# A nanobody against an Ltp-like helix-turn-helix protein

The starting design is a nanobody (VHH) that lays all three CDR loops against a putative host cell surface-exposed lipoprotein from Actinomycetes. The target contains an Ltp-like helix-turn-helix region, and the sequence used may be one domain of it. Every structure and binding effect described here is computed, and none has been measured.

Target sequence: MGRPPPGDVHTLLDDIGAEESEADKVPIEWQNALTKADRYANRQHMSQARLYRQLTSDVGEGFTEEAAQYAIENVNADWNANALVKARNYQERQAMSVDRIYRQLTSEHGEGFTPEQAQYAIDNL

Starting nanobody: QVQLVESGGGLVQAGGSLRLSCAASGFTFDDVNMYWYRQAPGKEREWVAAIFSDGGPPEYADSVKGRFTISRDNAKNTVYLQMNSLKPEDTAVYYCYVLLGGEYWGQGTQVTVSA

The predicted pose of the binder on its target:
């Protein structure tokens, strides 16, 4: 009666260990910040600057700055595309001129897009 | 025609509270962000608070965080500013504001906080 091959235990442990993702090693608060960031960026089309304020706000999500920074760095979002979505909404829903949309998108306490992102949006309306 | 009409200002002692209202008309209120600004005597107009149409949390100037609360009632086309723990430094004319292509301001309501 032979012993089981030595590789069976090693292979099973390697398979279990190999299934752990990079995200599973991140603190839960950081993982939750990233989950919320995905929703805000991709469902509400927020700018990156506004997303950061949303994540860290005491009246908003209340994440630590470290968790919010992690979320910003790792969220799968296209900030140019978000600016374009907002621009089209202003054009269609408010009949706003292209020049006025640029101002609307870059307002500091409003949409908070960068000049480059606002220009991308204007160029692709 | 965009109109913004503030009310609720007055004289209050330090530590007191006031609630300002801003009735809006002439645009689709539900789709736009709304703001409060203030201007103290001899100073530039400064941003106080923002409330967003997308349901995100409000934002506040550091000088008012924890004391002021902005809110909106879309059914009444009205934005509010609840001001608690008022300080003499809060004395100013308070303006409702919307950026909607152009800048639109209310006429303002005076808030005076006595020591």
């Amino acid at each position: 009666m032979g012993r089981p091959p030595p590789g069976d235990v090693h292979t099973l442990l390697d398979d279990i260990g190999a299934e752990e993702s990079e995200a599973d090693k991140v603190p839960i608060e950081w993982q939750n910040a990233l989950t919320k960031a995905d929703r805000y960026a991709n469902r509400q089309h927020m700018s990156q600057a506004r997303l950061y304020r949303q994540l860290t706000s005491d009246v908003g999500e209340g994440f630590t700055e470290e968790a919010a920074q992690y979320a910003i760095e790792n969220v799968n979002a296209d900030w140019n595309a978000n600016a374009l979505v907002k621009a089209r909404n202003y054009q269609e829903r408010q009949a706003m001129s292209v020049d006025r949309i640029y101002r609307q998108l870059t307002s500091e306490h409003g949409e908070g897009f960068t000049p480059e992102q606002a220009q991308y949006a204007i160029d692709n309306l | 025609q965009v109109q913004l009409v503030e009310s609720g200002g007055g004289l209050v002692q330090a530590g007191g509270s006031l609630r300002l209202s801003c009735a809006a008309s002439g645009f689709t209120f539900d789709d736009v962000n709304m703001y409060w600004y203030r201007q103290a005597p001899g100073k530039e107009r400064e941003w106080v608070a923002a409330i967003f149409s997308d349901g995100g949390p409000p934002e506040y100037a550091d000088s008012v965080k924890g004391r002021f609360t902005i809110s909106r009632d879309n059914a009444k086309n009205t934005v509010y500013l609840q001001m608690n723990s008022l300080k003499p430094e809060d004395t100013a004319v308070y303006y409702c504001y919307v950026l909607l292509g152009g800048e639109y301001w209310g006429q303002g309501t005076q808030v005076t906080v006595s020591a």

Residues are numbered sequentially along each chain, without an antibody numbering scheme.

In the nanobody's CDR2, Asp54 forms salt bridges with target Arg50 and Lys86, and Glu59 pairs with target Arg53. Phe52 rests against target Arg50 and Gly110, and Pro57 against target Gln54, Val59 and Gly60. Tyr35 of CDR1 and Trp47 of the framework meet the target loop at His109. In CDR3, Leu99 and Gly101 form backbone hydrogen bonds with target Gln104, while Leu100 lies against target Gln94.

Each step alters the parent, the best design up to that point, and is compared with it.

## Step 1: p.Asp31Glu and p.Phe52Leu

Together these changes are predicted to weaken binding. In CDR1, Asp31 only grazes target Arg93 and Gln94, whereas the longer glutamate reaches a salt bridge with the first and a hydrogen bond with the second. In CDR2, Leu52 keeps the contact with target Arg50 but loses Gly110. This step cannot separate the two effects.

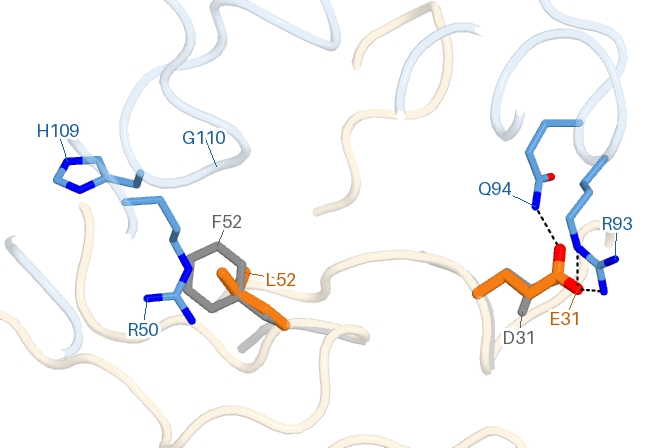
The p.Asp31Glu and p.Phe52Leu sites near target Arg50, Arg93, Gln94 and Gly110, with old side chains gray, new ones orange and target residues blue. Here and below, any dashes link polar atoms that lie close in one sampled model; the description keeps to bonds found in a majority of the models.

## Step 2: p.Phe52Leu

On its own, the leucine is inferior by the score. It touches target Arg50 and Gly110 as phenylalanine does, and binder Glu59 gains a salt bridge with Arg50, so no missing contact explains the result. A flat aromatic ring may suit the arginine's planar guanidinium group better than a branched chain does.

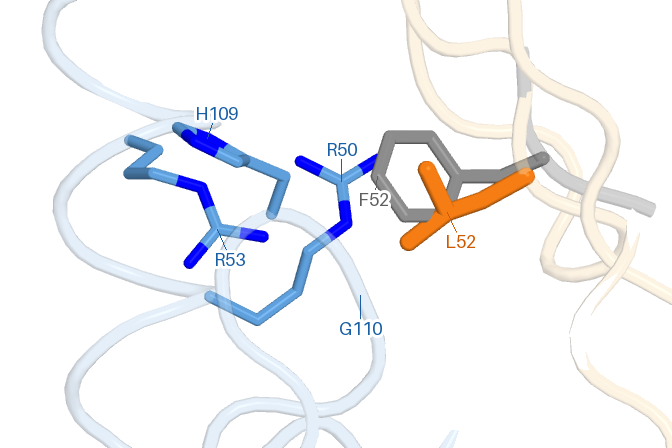
Close-up of p.Phe52Leu with target Arg50, Arg53, His109 and Gly110.

## Step 3: p.Asn33Lys

Computed binding goes down. Asn33 of CDR1 sits at the edge of contact with target Tyr90, Gly110 and Glu111. Lysine brings a positive charge close to target Arg53, and repulsion is a likely cost. The interface also shifts: binder Thr28 and Asp31 engage target Arg93, while Trp47 leaves target His109 and Phe52 leaves target Gly110.

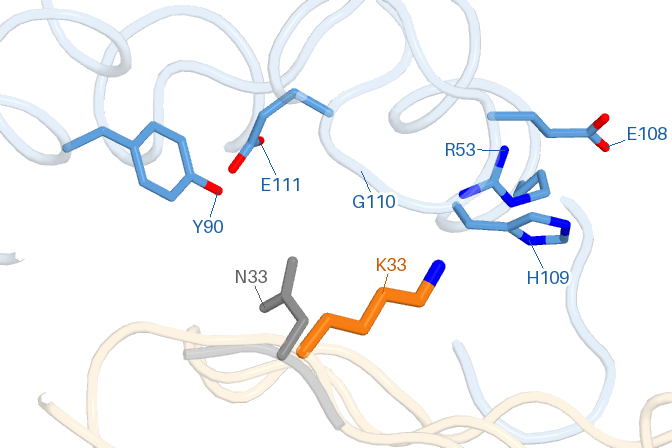
The p.Asn33Lys site among target Arg53, Tyr90, Gly110 and Glu111.

## Step 4: p.Asp54Gln and p.Leu99Lys

This pair is far inferior by the score, and the complex can no longer be modelled reliably. Glutamine removes the charge that pairs with target Arg50 and Lys86. Lysine puts a charge into CDR3 where leucine lies against target Gln104. Either change, or both, could be responsible.

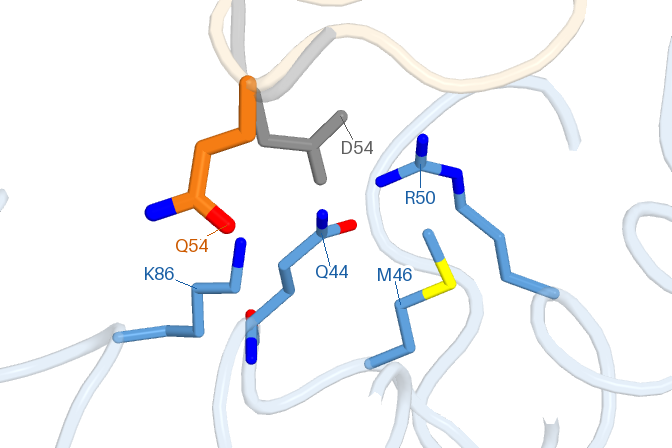
The p.Asp54Gln change, laid onto the parent's pose, beside target Gln44, Met46, Arg50 and Lys86.

## Step 5: p.Tyr35Val

Computed binding falls sharply. The tyrosine ring covers target His109 and Gly110, but valine scarcely reaches the histidine, and binder Phe52 also loses Gly110. New CDR1 contacts with target Arg93 and the His109 backbone do not compensate. The position appears to need a side chain large enough to span the gap to this loop.

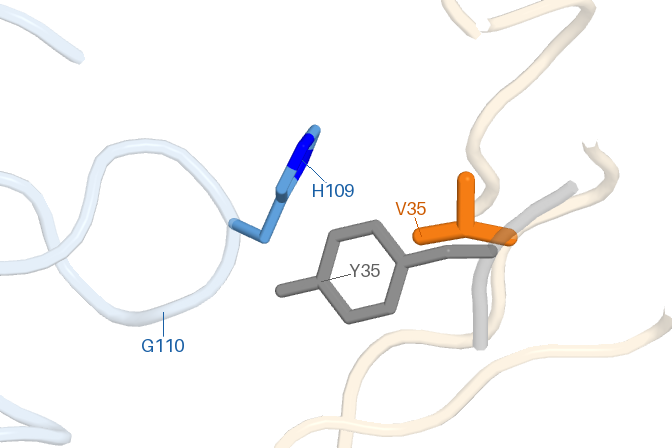
Close-up of p.Tyr35Val facing target His109 and Gly110.

## Step 6: p.Pro58Tyr and p.Glu59Asp

The two CDR2 changes are predicted to weaken binding. Tyr58, like the proline, only brushes target Ser57 and Val59. Asp59 keeps the negative charge but is one methylene shorter, and it loses both the salt bridge and the packing with target Arg53. Lost reach is a plausible cause, though removing the proline may also contribute.

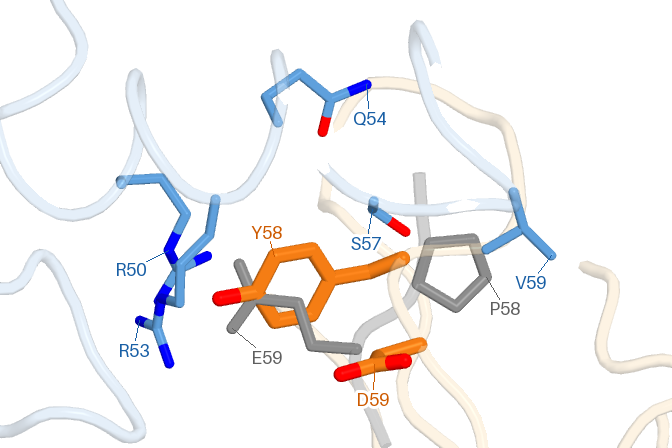
The p.Pro58Tyr and p.Glu59Asp sites with target Arg50, Arg53, Ser57 and Val59.

## Step 7: p.Asp54Ser

Serine is inferior by the score. It touches and hydrogen-bonds to target Gln44, but gives up the salt bridges with target Arg50 and Lys86. The shift seen in step 3 recurs, and binder Glu59 loses its packing against target Arg53. A neutral hydrogen bond seems a poor substitute for a carboxylate between positive groups.

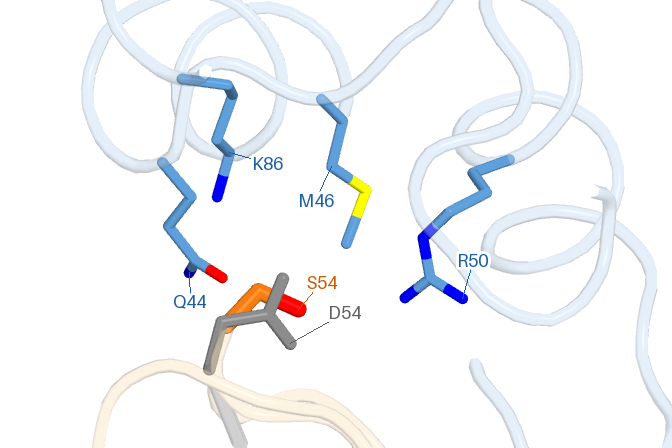
Close-up of p.Asp54Ser with target Gln44, Met46, Arg50 and Lys86.

## Step 8: p.Asn33Arg

With arginine here, computed binding goes down. Unlike the lightly engaged asparagine, it forms a salt bridge with target Glu111 and a hydrogen bond to the Gly110 backbone. It also lies close to target Arg50 and Arg53, and binder Trp47, Phe52 and Glu59 each lose packing. Taken with the lysine result, this suggests that the positive surroundings outweigh a nearby acidic partner.

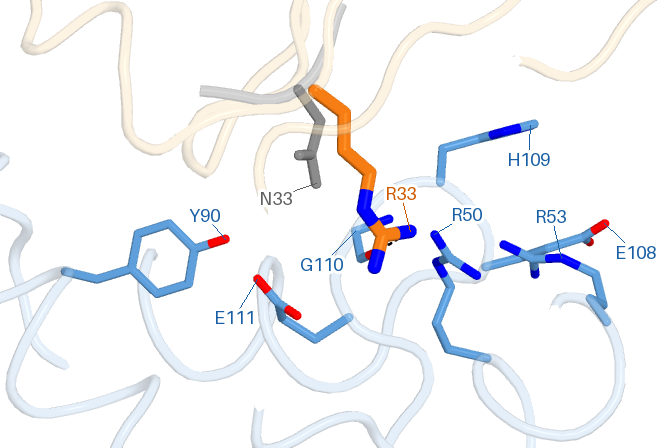
The p.Asn33Arg site amid target Arg50, Arg53, Gly110 and Glu111.

## Step 9: p.Asp31Thr and p.Phe52Tyr

The combination is predicted to weaken binding. Thr31 moves into firmer contact with target Arg93 and hydrogen-bonds to Gln94. Tyr52 preserves the ring's packing against target Arg50 and Gly110 and adds a hydrogen bond to the His109 backbone. Only the contact of binder Pro57 with target Val59 is lost, so the contacts offer little explanation.

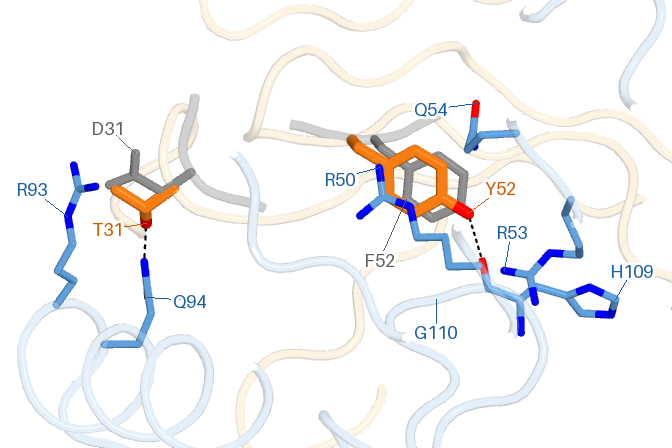
The p.Asp31Thr and p.Phe52Tyr sites with target Arg50, Arg93, Gln94, His109 and Gly110.

## Step 10: p.Gly101Val and p.Glu103Thr

These CDR3 changes send computed binding steeply down. The backbone hydrogen bond at binder position 101 moves from target Gln104 to target Arg100, and Thr103 loses the glutamate's faint contact with target Arg103. Binder Tyr35, Pro57 and Leu100 all lose packing. Valine may not tolerate a backbone shape open to glycine, although its effect is not isolated.

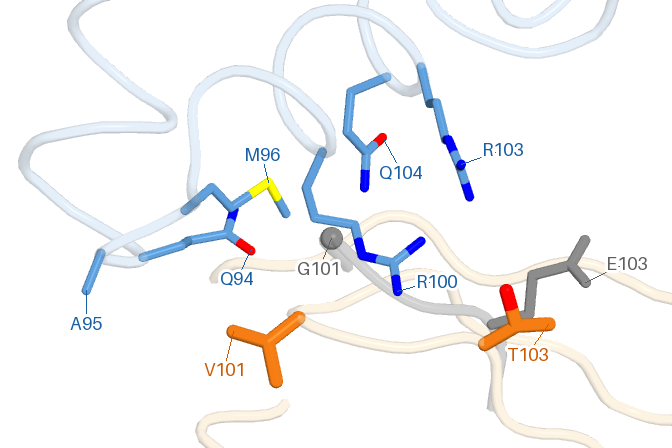
Close-up of p.Gly101Val and p.Glu103Thr near target Arg100, Arg103 and Gln104.

## Step 11: p.Val32Lys

The variant is inferior by the score. In CDR1, Val32 hardly meets target Gln94, while lysine lies against it. Binder Leu100 loses its own contact with that glutamine, so the lysine may simply displace a useful partner.

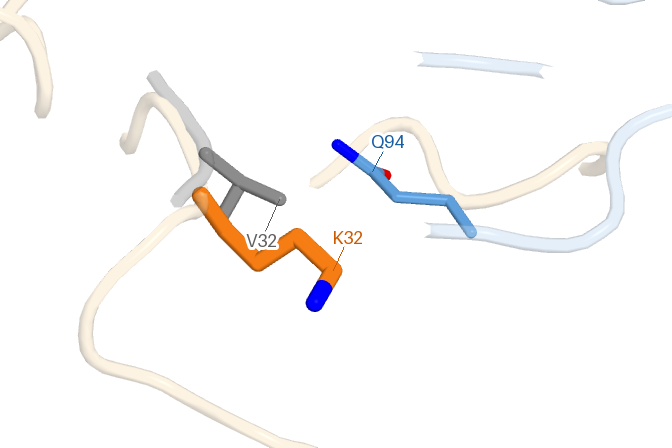
The p.Val32Lys site beside target Gln94.

## Step 12: p.Leu100Ser

Serine at this CDR3 position is predicted to weaken binding. It exchanges the leucine's packing against target Gln94 for a hydrogen bond, and the backbone of binder Asp31 also bonds to that residue. Binder Gly101, however, loses its bond to target Gln104. The leucine's bulk may help seat the loop. After this step the parent is still the starting design.

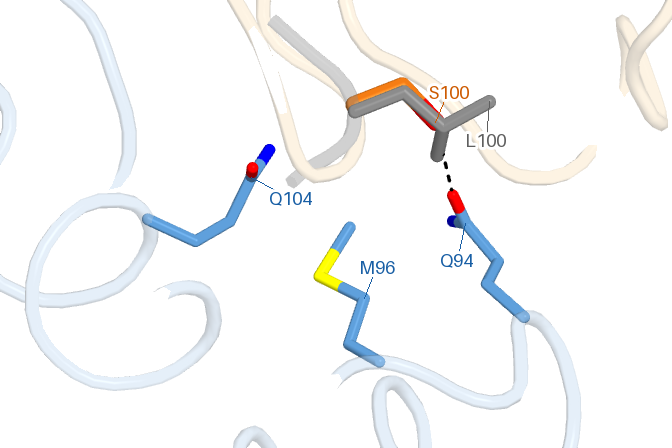
Close-up of p.Leu100Ser with target Gln94, Met96 and Gln104.

## Step 13: p.Pro57Ala

This CDR2 change is predicted to strengthen binding. Proline rests against target Gln54, Val59 and Gly60. Alanine keeps the Val59 contact and forms a backbone hydrogen bond with Gln54. Proline has no amide hydrogen and restricts the backbone, so replacing it may be what allows that bond.

Binder Asn33 also bonds to the target Gly110 backbone. The shift of CDR1 toward target Arg93 appears again, but it accompanies losses too and is unlikely to explain the gain. The Ala57 design becomes the parent.

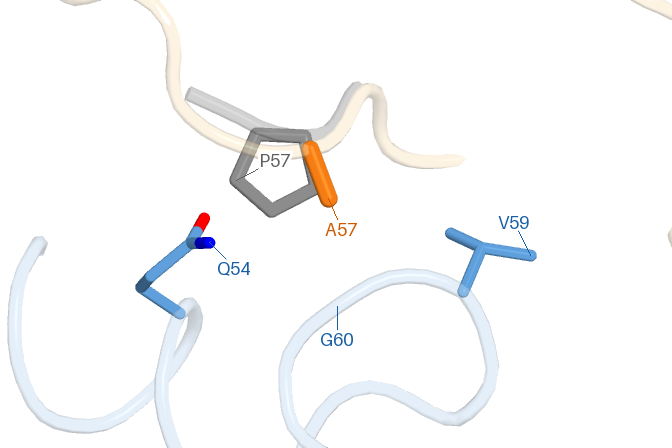
The p.Pro57Ala site against target Gln54, Val59 and Gly60.

## Step 14: p.Leu99Arg

Arginine is far inferior by the score. In the new parent, Leu99 lies against target Gln104 and His109. Arginine keeps the backbone bond to Gln104 and the His109 contact, and adds a hydrogen bond to target Ser107. Packing against Gln104 disappears, as does that of binder Leu100 against target Met96. Together with step 4, this suggests that a long, positive side chain fits poorly here.

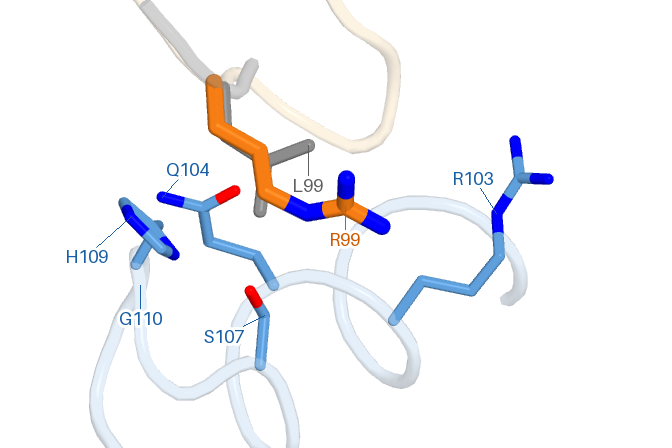
Close-up of p.Leu99Arg with target Gln104, Ser107 and His109.

## Step 15: p.Gly56Ser

Computed binding drops heavily. Gly56 of CDR2 only skims the target, whereas serine hydrogen-bonds to target Arg50 and Gln54. Its neighbours suffer: binder Ala57 loses both its Gln54 bond and its Val59 contact, and binder Asp54 leaves target Met46. Even a small side chain seems to disturb this turn by more than the new bonds here and in CDR1 can repay.

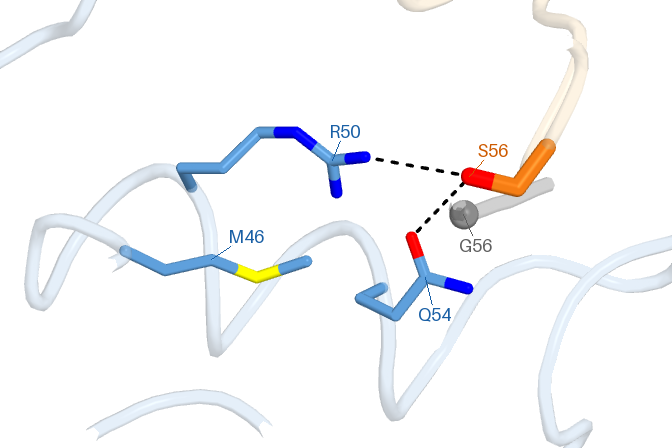
The p.Gly56Ser site near target Met46, Arg50 and Gln54.

## Step 16: p.Phe52Leu and p.Pro58Arg

The pair is predicted to weaken binding. Leu52 extends the contact from target Arg50 to Arg53, and Arg58 engages target Ser57 and Val59 more closely than proline does. Meanwhile binder Ala57 loses target Val59, and binder Glu59 loses its salt bridge with Arg50, despite polar gains elsewhere. The result agrees with step 2 and leaves the arginine's own effect unknown.

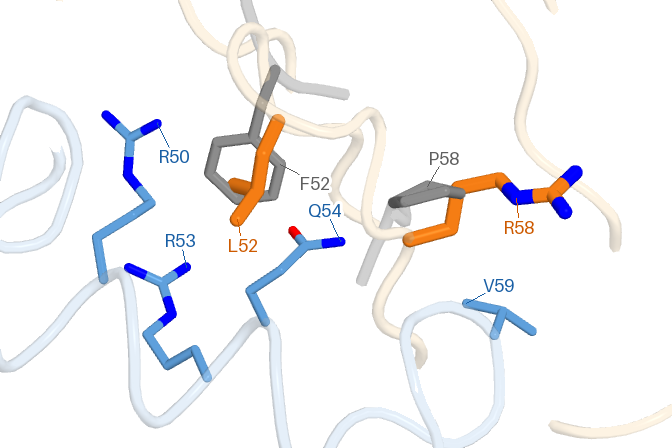
Close-up of p.Phe52Leu and p.Pro58Arg with target Arg50, Arg53, Gln54 and Val59.

## Step 17: p.Pro58Asn

Asparagine is far inferior by the score. Both residues make only glancing contact with target Ser57 and Val59, and nothing else changes at the interface, so the contacts do not explain the loss. Proline may help hold CDR2 in shape, an inference consistent with the losses in steps 6 and 16.

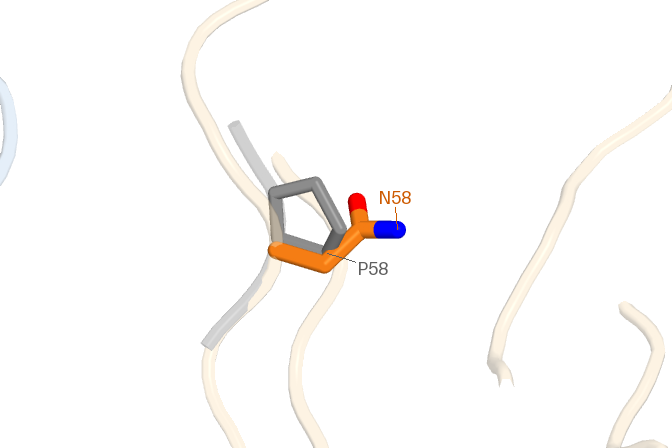
Close-up of p.Pro58Asn, with no target residue near enough to be drawn.

## Step 18: p.Asp54Asn and p.Gly101Pro

These changes are predicted to weaken binding greatly, and no dependable binding arrangement emerges. Asparagine lacks the charge with which Asp54 pairs with target Arg50. Proline removes the amide hydrogen and flexibility of Gly101, whose backbone bonds to target Arg103 and Gln104 in the parent. Both are plausible causes, and neither is tested alone.

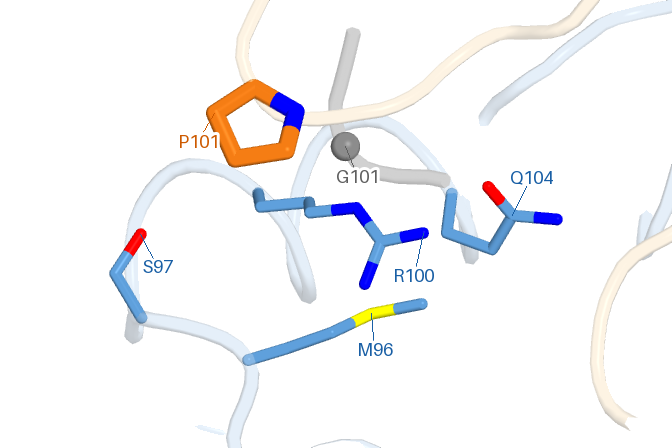
The p.Gly101Pro site near target Met96, Ser97, Arg100 and Gln104.

## Step 19: p.Thr28Ser and p.Glu59Trp

Computed binding goes up. In CDR1, Ser28 keeps the threonine's backbone bond with target Gln94 but loses the bond to the Arg93 backbone. In CDR2, Trp59 gives up salt bridges with target Arg50 and Arg53 and instead lies against both arginines and target His109. A broad indole ring can offer cation–π interactions and bury more surface than glutamate.

Binder Trp47 and Phe52 regain target His109 and Gly110, and Val32 settles against target Gln94, while Asn33, Tyr37 and Asp54 each lose a contact. The tryptophan is an appealing explanation, but the gain belongs to the pair, and both changes are kept.

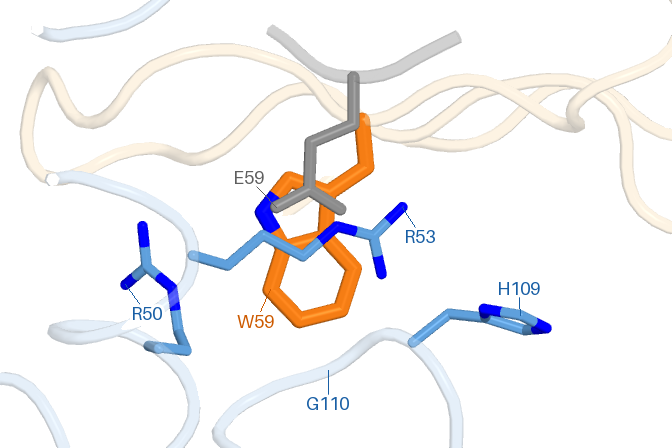
Close-up of p.Glu59Trp with target Arg50, Arg53, His109 and Gly110.

## The resulting design

The best design carries p.Thr28Ser, p.Pro57Ala and p.Glu59Trp. It is far superior to the starting nanobody by the score, and its interface is predicted with confidence.

Final nanobody: QVQLVESGGGLVQAGGSLRLSCAASGFSFDDVNMYWYRQAPGKEREWVAAIFSDGGAPWYADSVKGRFTISRDNAKNTVYLQMNSLKPEDTAVYYCYVLLGGEYWGQGTQVTVSA

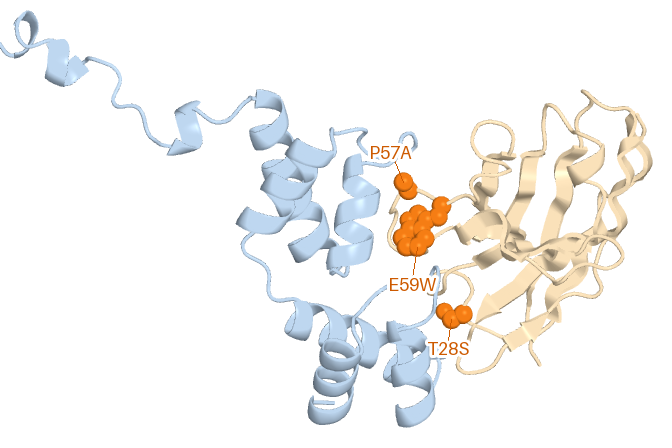
The whole final complex, with the target pale blue, the nanobody pale orange and the side chains that differ from the start as orange spheres.

## What this target wants from a binder

The predictions favor aromatic surface against target Arg50, Arg53 and the His109–Gly110 loop, supplied by binder Tyr35, Trp47, Phe52 and Trp59. Single changes support the rings at 35 and 52, while the tryptophan at 59 is tested only in a pair. A negative charge is favored at binder position 54, facing target Arg50 and Lys86. In the final model, binder Asp31 also pairs with target Arg93, and neutral Asn33 hydrogen-bonds to target Glu111.

Backbone fit appears to matter as well. In CDR2, the favored run is Gly56, Ala57 and Pro58, with the alanine's backbone bonded to target Gln54. In CDR3, the predictions favor leucines at 99 and 100 against target Gln104 and Gln94. They also point to glycine at 101, bonded to Gln104, although it is replaced only in paired changes.

The predictions disfavor positive side chains at binder positions 32, 33 and 99, neutral ones at 54, and smaller, non-aromatic ones at 35 and 52. They also warn against trading an existing fit for extra polar contacts: Arg33, Ser54, Ser56, Arg99 and Ser100 each add a hydrogen bond to the target, and each lowers computed binding.